The target was a bacterial protein containing a DUF3303 domain, modeled with this sequence: MPRFLIEVPHENNKQACNQAIQAFKKTGSHFLANADWGCLDGIHKAWIIIELENKEAALLLIPPWYRKKAEVITLQKLALDKPDEAFKQHKV

Its site was mostly helical, pairing a stretch of polar side chains with a patch of prolines and aromatic rings. The binder was a helical miniprotein of 90 residues, starting from this sequence: NHKFIMRVIKSIYDKLESAYKRANKVRSAKTLKKMKSTAIGNGRKTYRKYKHLMSPAAKKEAIEIIETFEALLDVIIQTAEEAEAAAANN

Folding the sequences together gives this model.
């Protein structure tokens, strides 16, 4: 299965952070409840890396209000011992 | 039918989004609770009216929209209640 990084921003304030937490708890899957949060460094985002069938499946894990703000990034491990193959996977 | 249901779901979202944006400008917990009751109640009524035409995915999406905005509104209400309690103690 492909791997995705899901990044969900929230506004830089205490209420917005609490809103994100409560929305994820109420509507999100167990996986989003275990997301990593950047609050200790003042970075107002939540992240999860997850294997799912496609990007649409990843988007559906995100509560609707947050989907427009979120980013879903397809992850890959580069074959660094075979640089020509790794480069072919790179898109401009 | 699919396009019609997509419009119903968008309508639920847009009305709840509008209520959420208005709620951010309100400080009274009493007023906020009424705004929540009306907005969530209307969203749920619309869902109940059309759910028989929805796929399982459309039902899940409509429910997630309503629950997300309910959680957002609940946090606004909690913040307002805490502010009112703090003011009463001063």
């Amino acid at each position: 299965m492909p791997r995705f990084l899901i990044e969900v921003p929230h506004e830089n304030n205490k209420q917005a952070c609490n809103q994100a937490i409560q929305a994820f708890k109420k509507t999100g899957s167990h996986f989003l409840a275990n997301a990593d949060w950047g609050c200790l460094d003042g970075i107002h985002k939540a992240w999860i890396i997850i294997e799912l069938e496609n990007k649409e499946a990843a988007l559906l894990l995100i509560p609707p209000w947050y989907r427009k703000k979120a980013e879903v990034i397809t992850l890959q491990k580069l074959a660094l011992d075979k640089p020509d193959e790794a480069f072919k996977q790179h898109k401009v | 039918n699919h396009k019609f249901i997509m419009r119903v779901i968008k309508s639920i979202y847009d009305k709840l989004e509008s209520a959420y944006k208005r709620a951010n400008k309100v400080r009274s917990a009493k007023t906020l609770k009424k705004m929540k009751s009306t907005a969530i109640g209307n969203g749920r009524k619309t869902y109940r009216k059309y759910k028989h035409l929805m796929s399982p995915a459309a039902k899940k999406e409509a429910i997630e929209i309503i629950e997300t905005f309910e959680a957002l509104l609940d946090v606004i209400i909690q913040t307002a209640e805490e502010a009112e309690a703090a003011a009463a103690n001063n």

Target and binder were modeled together, so every structure and binding outcome here is a prediction rather than a measurement.

At the start, the binder's first helix laid Y13, E17 and Y20 against target W65. Its third helix ran across the site: E61 and E64 paired with target R67, while I65, T68 and F69 covered target P63, P64 and W65. Farther along, binder E67, E70 and A71 met target K26, and binder L72, V75 and T79 reached the region around target Q15 and Q19. Each step made one or more replacements in the baseline, the best binder so far, and was compared with it.

The first step was L72M, and predicted affinity rose. Leucine, in the third helix, had touched target Q19, W65 and Y66. Methionine kept the first two contacts and the backbone hydrogen bond to Q19, but lost Y66, while binder Y20 gained packing against Q19. The flexible side chain may have let its neighbors settle more comfortably. This variant became the baseline.

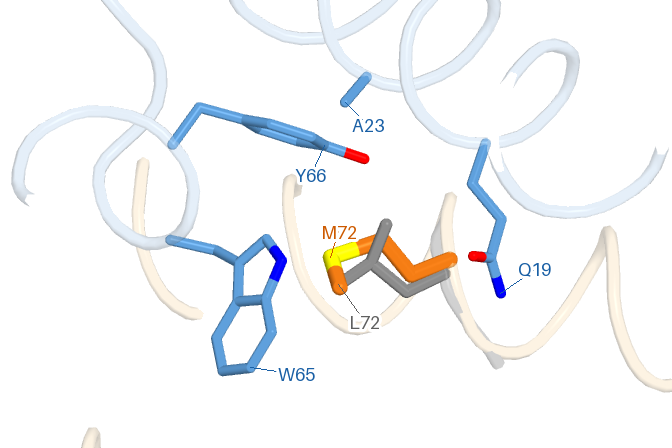
L72M is shown near target Q19, W65 and Y66, with the old side chain gray, the new one orange and target residues blue. Only one of the repeated predictions is pictured each time, with dashes for its possible hydrogen bonds; the text counts only contacts that most of the models share.

With E17A/E61K/E64K, predicted affinity fell sharply. Binder E17 had rested against target W65, and the other two glutamates had formed salt bridges with target R67. The variant could not be placed reliably. Two lysines facing an arginine would plausibly repel it, although this step could not apportion the loss among its three replacements.

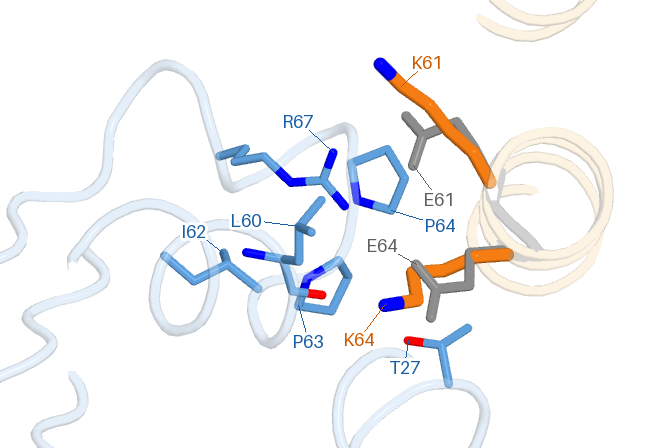
E64K and E61K are laid onto the baseline pose near target P64 and R67.

E17R brought a large fall in predicted affinity. The first-helix glutamate beside target W65 became a longer, positive side chain, and no dependable binding arrangement emerged. Arginine can stack favorably on tryptophan, but here its length or charge apparently did not suit the surroundings.

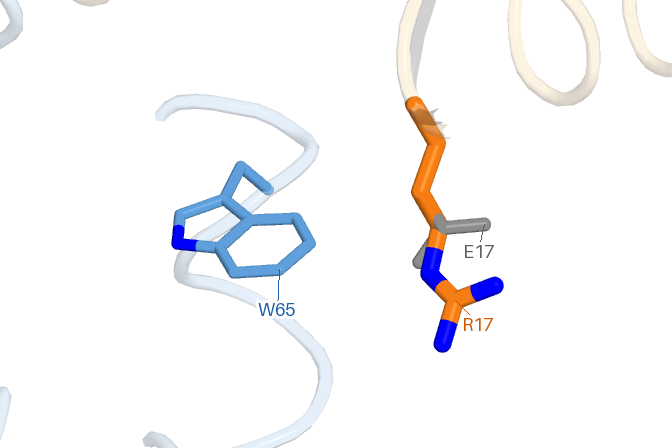
E17R is superimposed on the baseline pose beside target W65.

Next came Y13R, for which predicted affinity dropped steeply. This tyrosine in the first helix had lain against both target P64 and W65, and without it the binder's position was uncertain. An aromatic ring offers a broad face to proline and tryptophan, which a flexible, charged arginine probably could not reproduce.

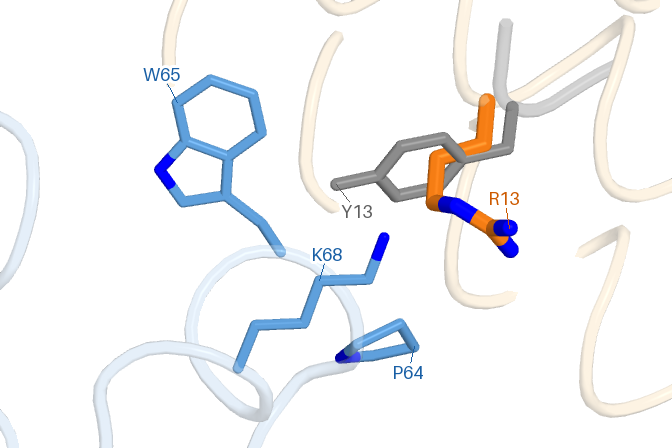
Y13R appears with target P64, W65 and K68.

The combination Y20F/K30E/T68Q lowered predicted affinity greatly. Binder Y20 had touched target Q19 and W65 and hydrogen bonded to Q19, while T68 had sat against target P63. K30, in the binder's second helix, had no steady partner. No trustworthy complex resulted. Removing the tyrosine hydroxyl or lengthening residue 68 could each have hurt, but neither was isolated.

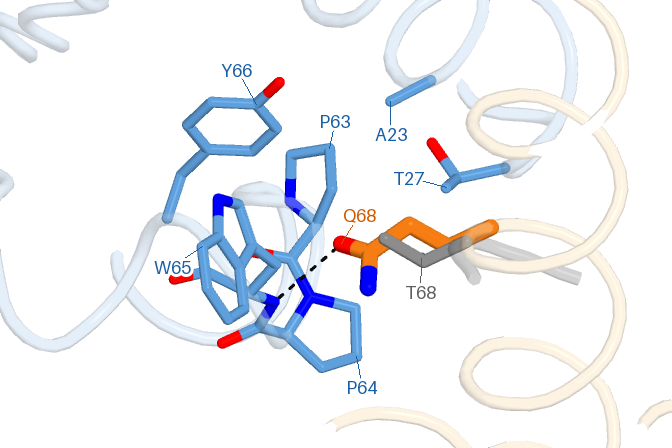
T68Q is drawn among target A23, T27, P63 and W65.

Predicted affinity fell with E70W. The third-helix glutamate had formed a salt bridge with target K26, and tryptophan could only lean against that lysine. Elsewhere, binder L16, E17 and Y20 gained contacts with target W65, K69 and E11, respectively, while binder Y13, E64 and T68 lost theirs with target P64, R67 and P63. The binder seemed to have shifted, with the new contacts failing to repay the losses.

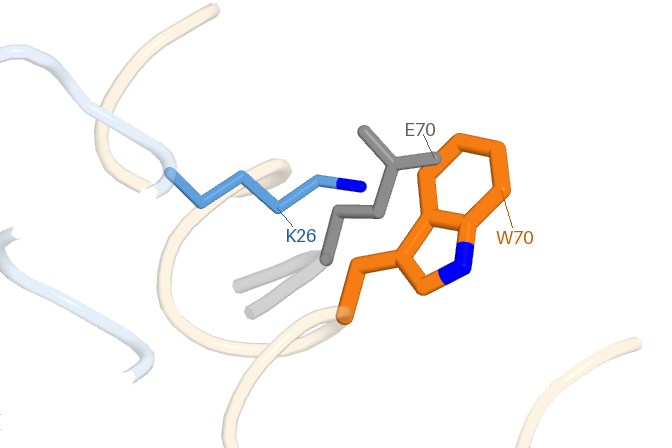
E70W is shown next to target K26.

E17D left predicted affinity about the same. Where glutamate had rested against target W65, the shorter aspartate made a hydrogen bond to it. One interaction apparently substituted for the other, and unlike arginine, aspartate preserved the negative charge. The baseline kept E17.

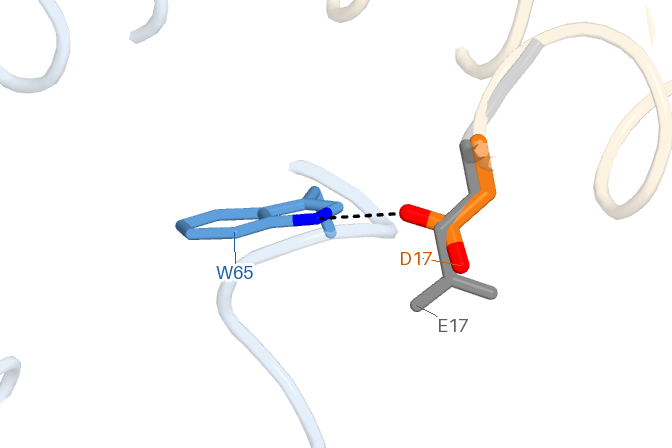
E17D appears alongside target W65.

After N24Q/E70D/V75L, predicted affinity was far lower. Binder N24, in the first helix, had only grazed target Q15, whereas E70 had paired with target K26 and V75 had nestled among target N18, Q19 and Q22. The variant's placement was unresolved. Each replacement preserved chemical character while altering length, suggesting that reach or fit mattered at one or more of these positions.

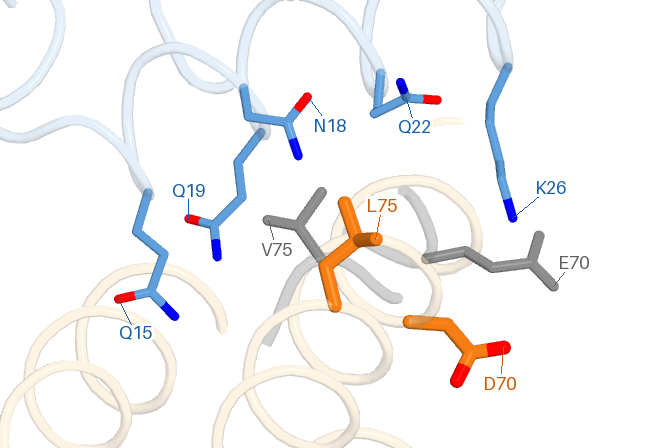
V75L and E70D are shown with target N18, Q19, Q22 and K26.

The step E64L produced no appreciable change in predicted affinity. Leucine gave up the salt bridge to target R67, stayed against target P64 and added a contact with target T27. Either the extra packing offset the lost charge pair, or that pair had contributed little. The replacement was not carried forward.

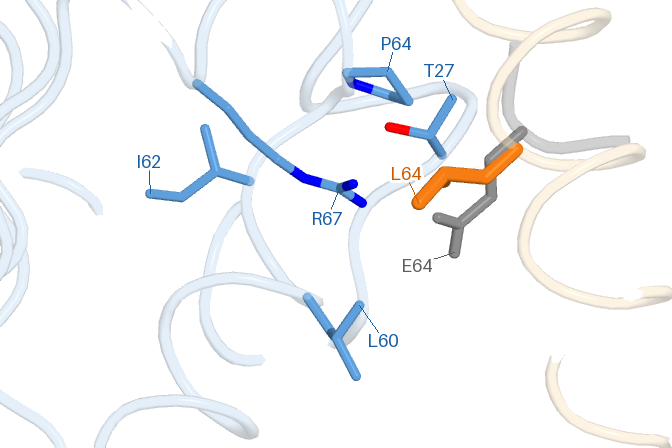
E64L is drawn near target T27, P64 and R67.

For T68L/M72L/T79N, predicted affinity fell a long way. These third-helix residues had supplied a contact with target P63, contacts with target Q19 and W65, and a hydrogen bond to target Q15, respectively. No reliable model showed what replaced them. M72L undid an earlier gain, but the loss of either threonine might also have contributed.

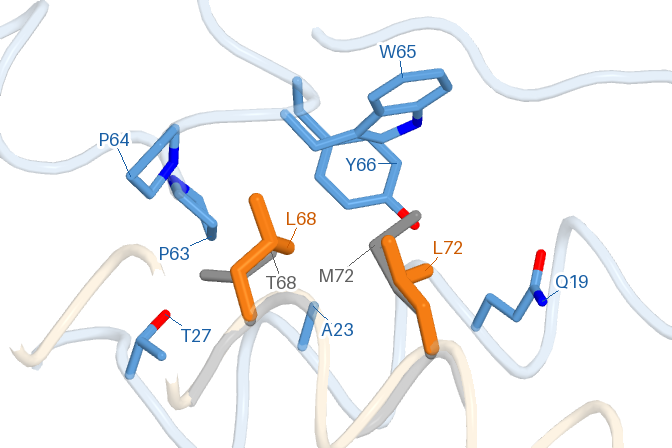
T68L and M72L are overlaid on the baseline pose near target Q19, P63, W65 and Y66.

T68I on its own sent predicted affinity sharply down. Threonine had fitted against P63 in a target loop, and the isoleucine variant found no well-defined position. Both residues branch close to the backbone, but isoleucine is larger and lacks the hydroxyl. A tight space was one plausible explanation, consistent with the combinations that had put glutamine or leucine here.

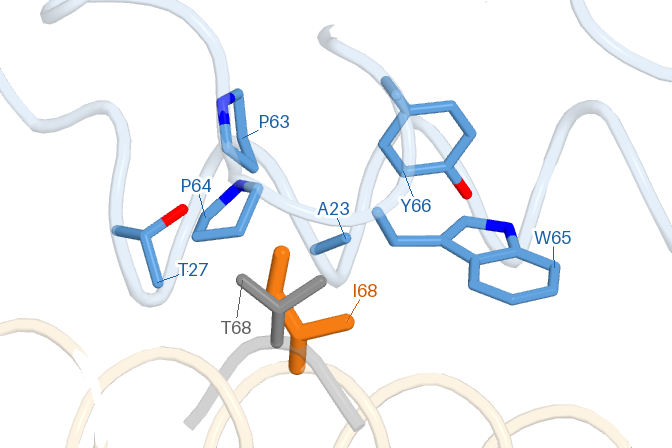
T68I appears among target A23, T27, P63 and Y66.

With E64A, predicted affinity rose. Alanine retained the contact with target P64 and lost the salt bridge to target R67, so the contacts alone did not explain the gain. Since leucine had been neutral here, the bridge appeared dispensable, and alanine's small size or strong helix preference may have supplied the advantage. The baseline now carried E64A/L72M.

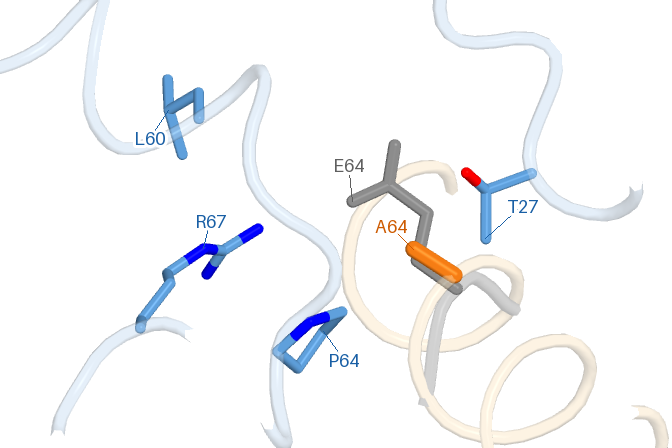
E64A is shown beside target P64 and R67.

E67Y/M72L/I76T raised predicted affinity. In the third helix, tyrosine took over glutamate's contact with target K26, and leucine regained target Y66. Residue 76, which as isoleucine had only brushed target Q15 and Q19, now hydrogen bonded to Q19. Binder A71 and T79 gained packing against target A23 and Q15, respectively, while Y20 lost its packing against target Q19. A hydroxyl beside glutamine and a ring along lysine's chain were both chemically reasonable, but no replacement could be credited separately. With residue 72 back to leucine, the baseline became E64A/E67Y/I76T.

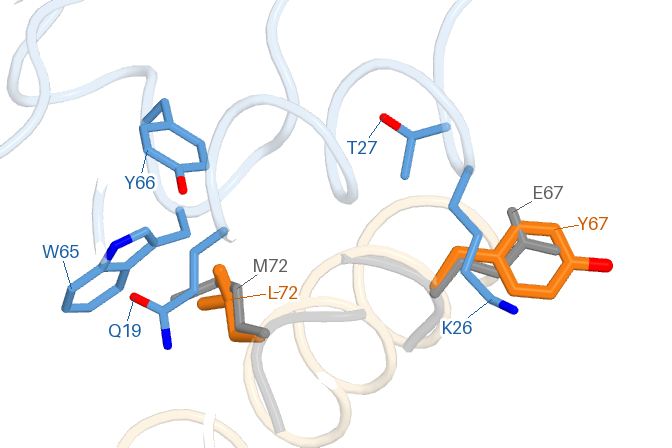
M72L and E67Y are drawn with target Q19, K26, W65 and Y66.

Under I65M, predicted affinity fell heavily. Methionine still touched target P64, as isoleucine had. However, binder T68 exchanged target P63 for W65, binder L16 also reached W65, and T79 lost its packing against target Q15. The branched isoleucine may have held the third helix in an alignment that the longer, more flexible methionine did not maintain.

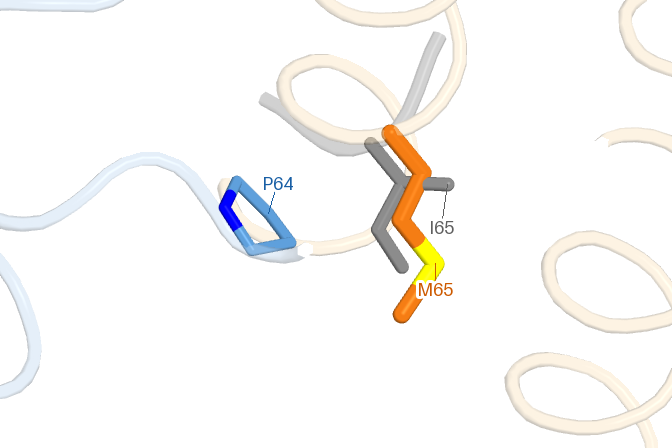
I65M is shown against target P64.

The replacement E61A caused a steep fall in predicted affinity. It removed the binder's remaining salt bridge to target R67, and the complex could no longer be modeled with confidence. The same replacement had helped one helical turn away, at residue 64. E61 may have been the better placed partner, or the arginine may have needed at least one acidic neighbor.

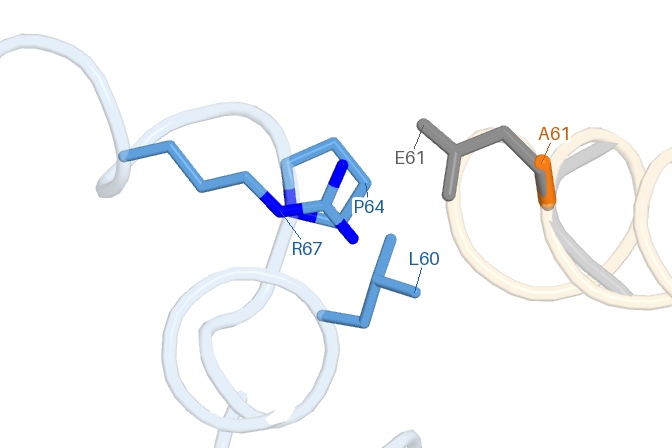
E61A is laid onto the baseline pose near target L60, P64 and R67.

Y67D/T68D/T79N gave a much lower predicted affinity. The original side chains had lain against target K26, P63 and Q15, respectively, and the new contacts could not be established. Although aspartate might attract the lysine, burying a charge beside the proline would probably be costly. The three effects remained entangled.

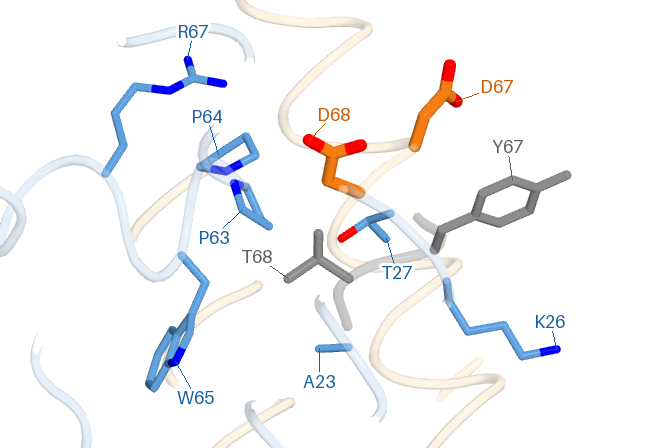
T68D and Y67D appear with target K26, T27 and P63.

Predicted affinity held roughly steady with K21F. The first-helix lysine had scarcely reached target W65, whereas phenylalanine settled against it. The added aromatic contact brought no clear benefit, perhaps because it lay at the rim of the interface, and the baseline retained K21.

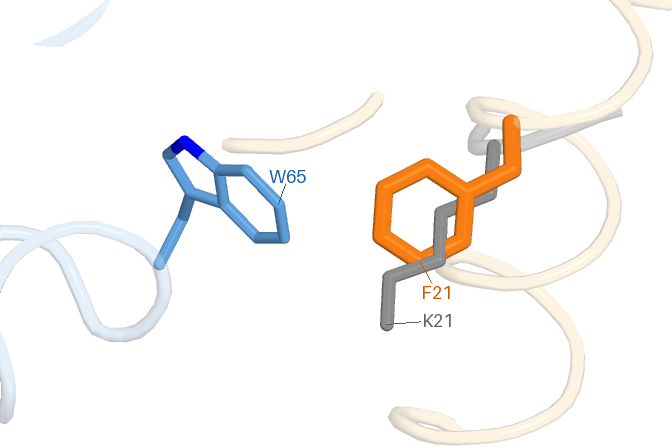
K21F is drawn beside target W65.

When V75L was made alone, predicted affinity dropped sharply. Valine had sat among target Q15, N18, Q19 and Q22, and the leucine variant had no convincing placement. Its extra carbon and different branching probably crowded the target helix. This replacement might therefore have sufficed to explain the fall with N24Q/E70D/V75L, though the other two were not thereby cleared.

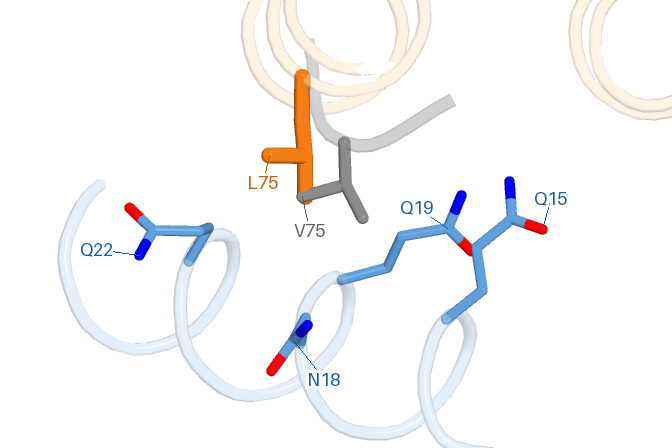
V75L is shown among target Q15, N18, Q19 and Q22.

The best design overall carried E64A/E67Y/I76T. Its modeled interface was confident, and its predicted affinity stood far above that of the start. Its sequence was: NHKFIMRVIKSIYDKLESAYKRANKVRSAKTLKKMKSTAIGNGRKTYRKYKHLMSPAAKKEAIAIIYTFEALLDVTIQTAEEAEAAAANN

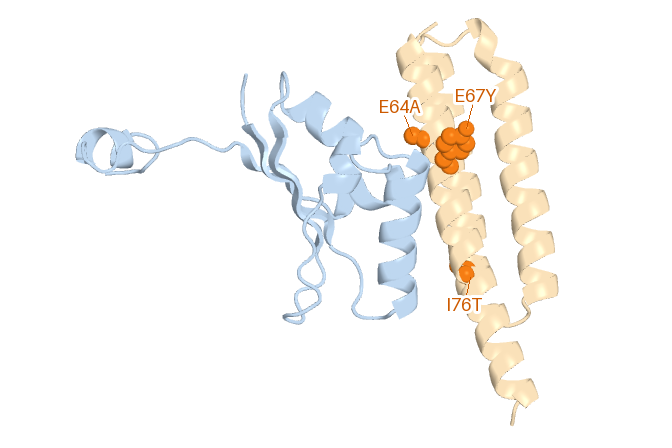
The whole final complex shows the target in pale blue, the binder in pale orange and the side chains that differ from the start as orange spheres.

Taken together, the predictions favored a binder that covered target P63, P64 and W65 with closely fitted side chains: an aromatic Y13, a branched I65 and a small T68. Binder Y20 and F69 also lined this patch, though neither was tested alone. Acidic residues were preferred at binder 61, facing target R67, and at 70, facing target K26, while either glutamate or aspartate served at 17. Against the target's polar helix, the compact V75 was preferred. Alanine did best at binder 64. Methionine beat leucine at 72 as a single replacement, but the highest predicted affinity came with L72 accompanied by Y67 and a hydrogen-bonding T76.

The predictions argued against arginine at binder 13 or 17, methionine at 65, extra bulk at 68 or 75, and removal of the charge at 61 or 70. They also gave little reason to add contacts for their own sake: a new aromatic contact could leave predicted affinity unchanged, while giving up a salt bridge for a small side chain could raise it.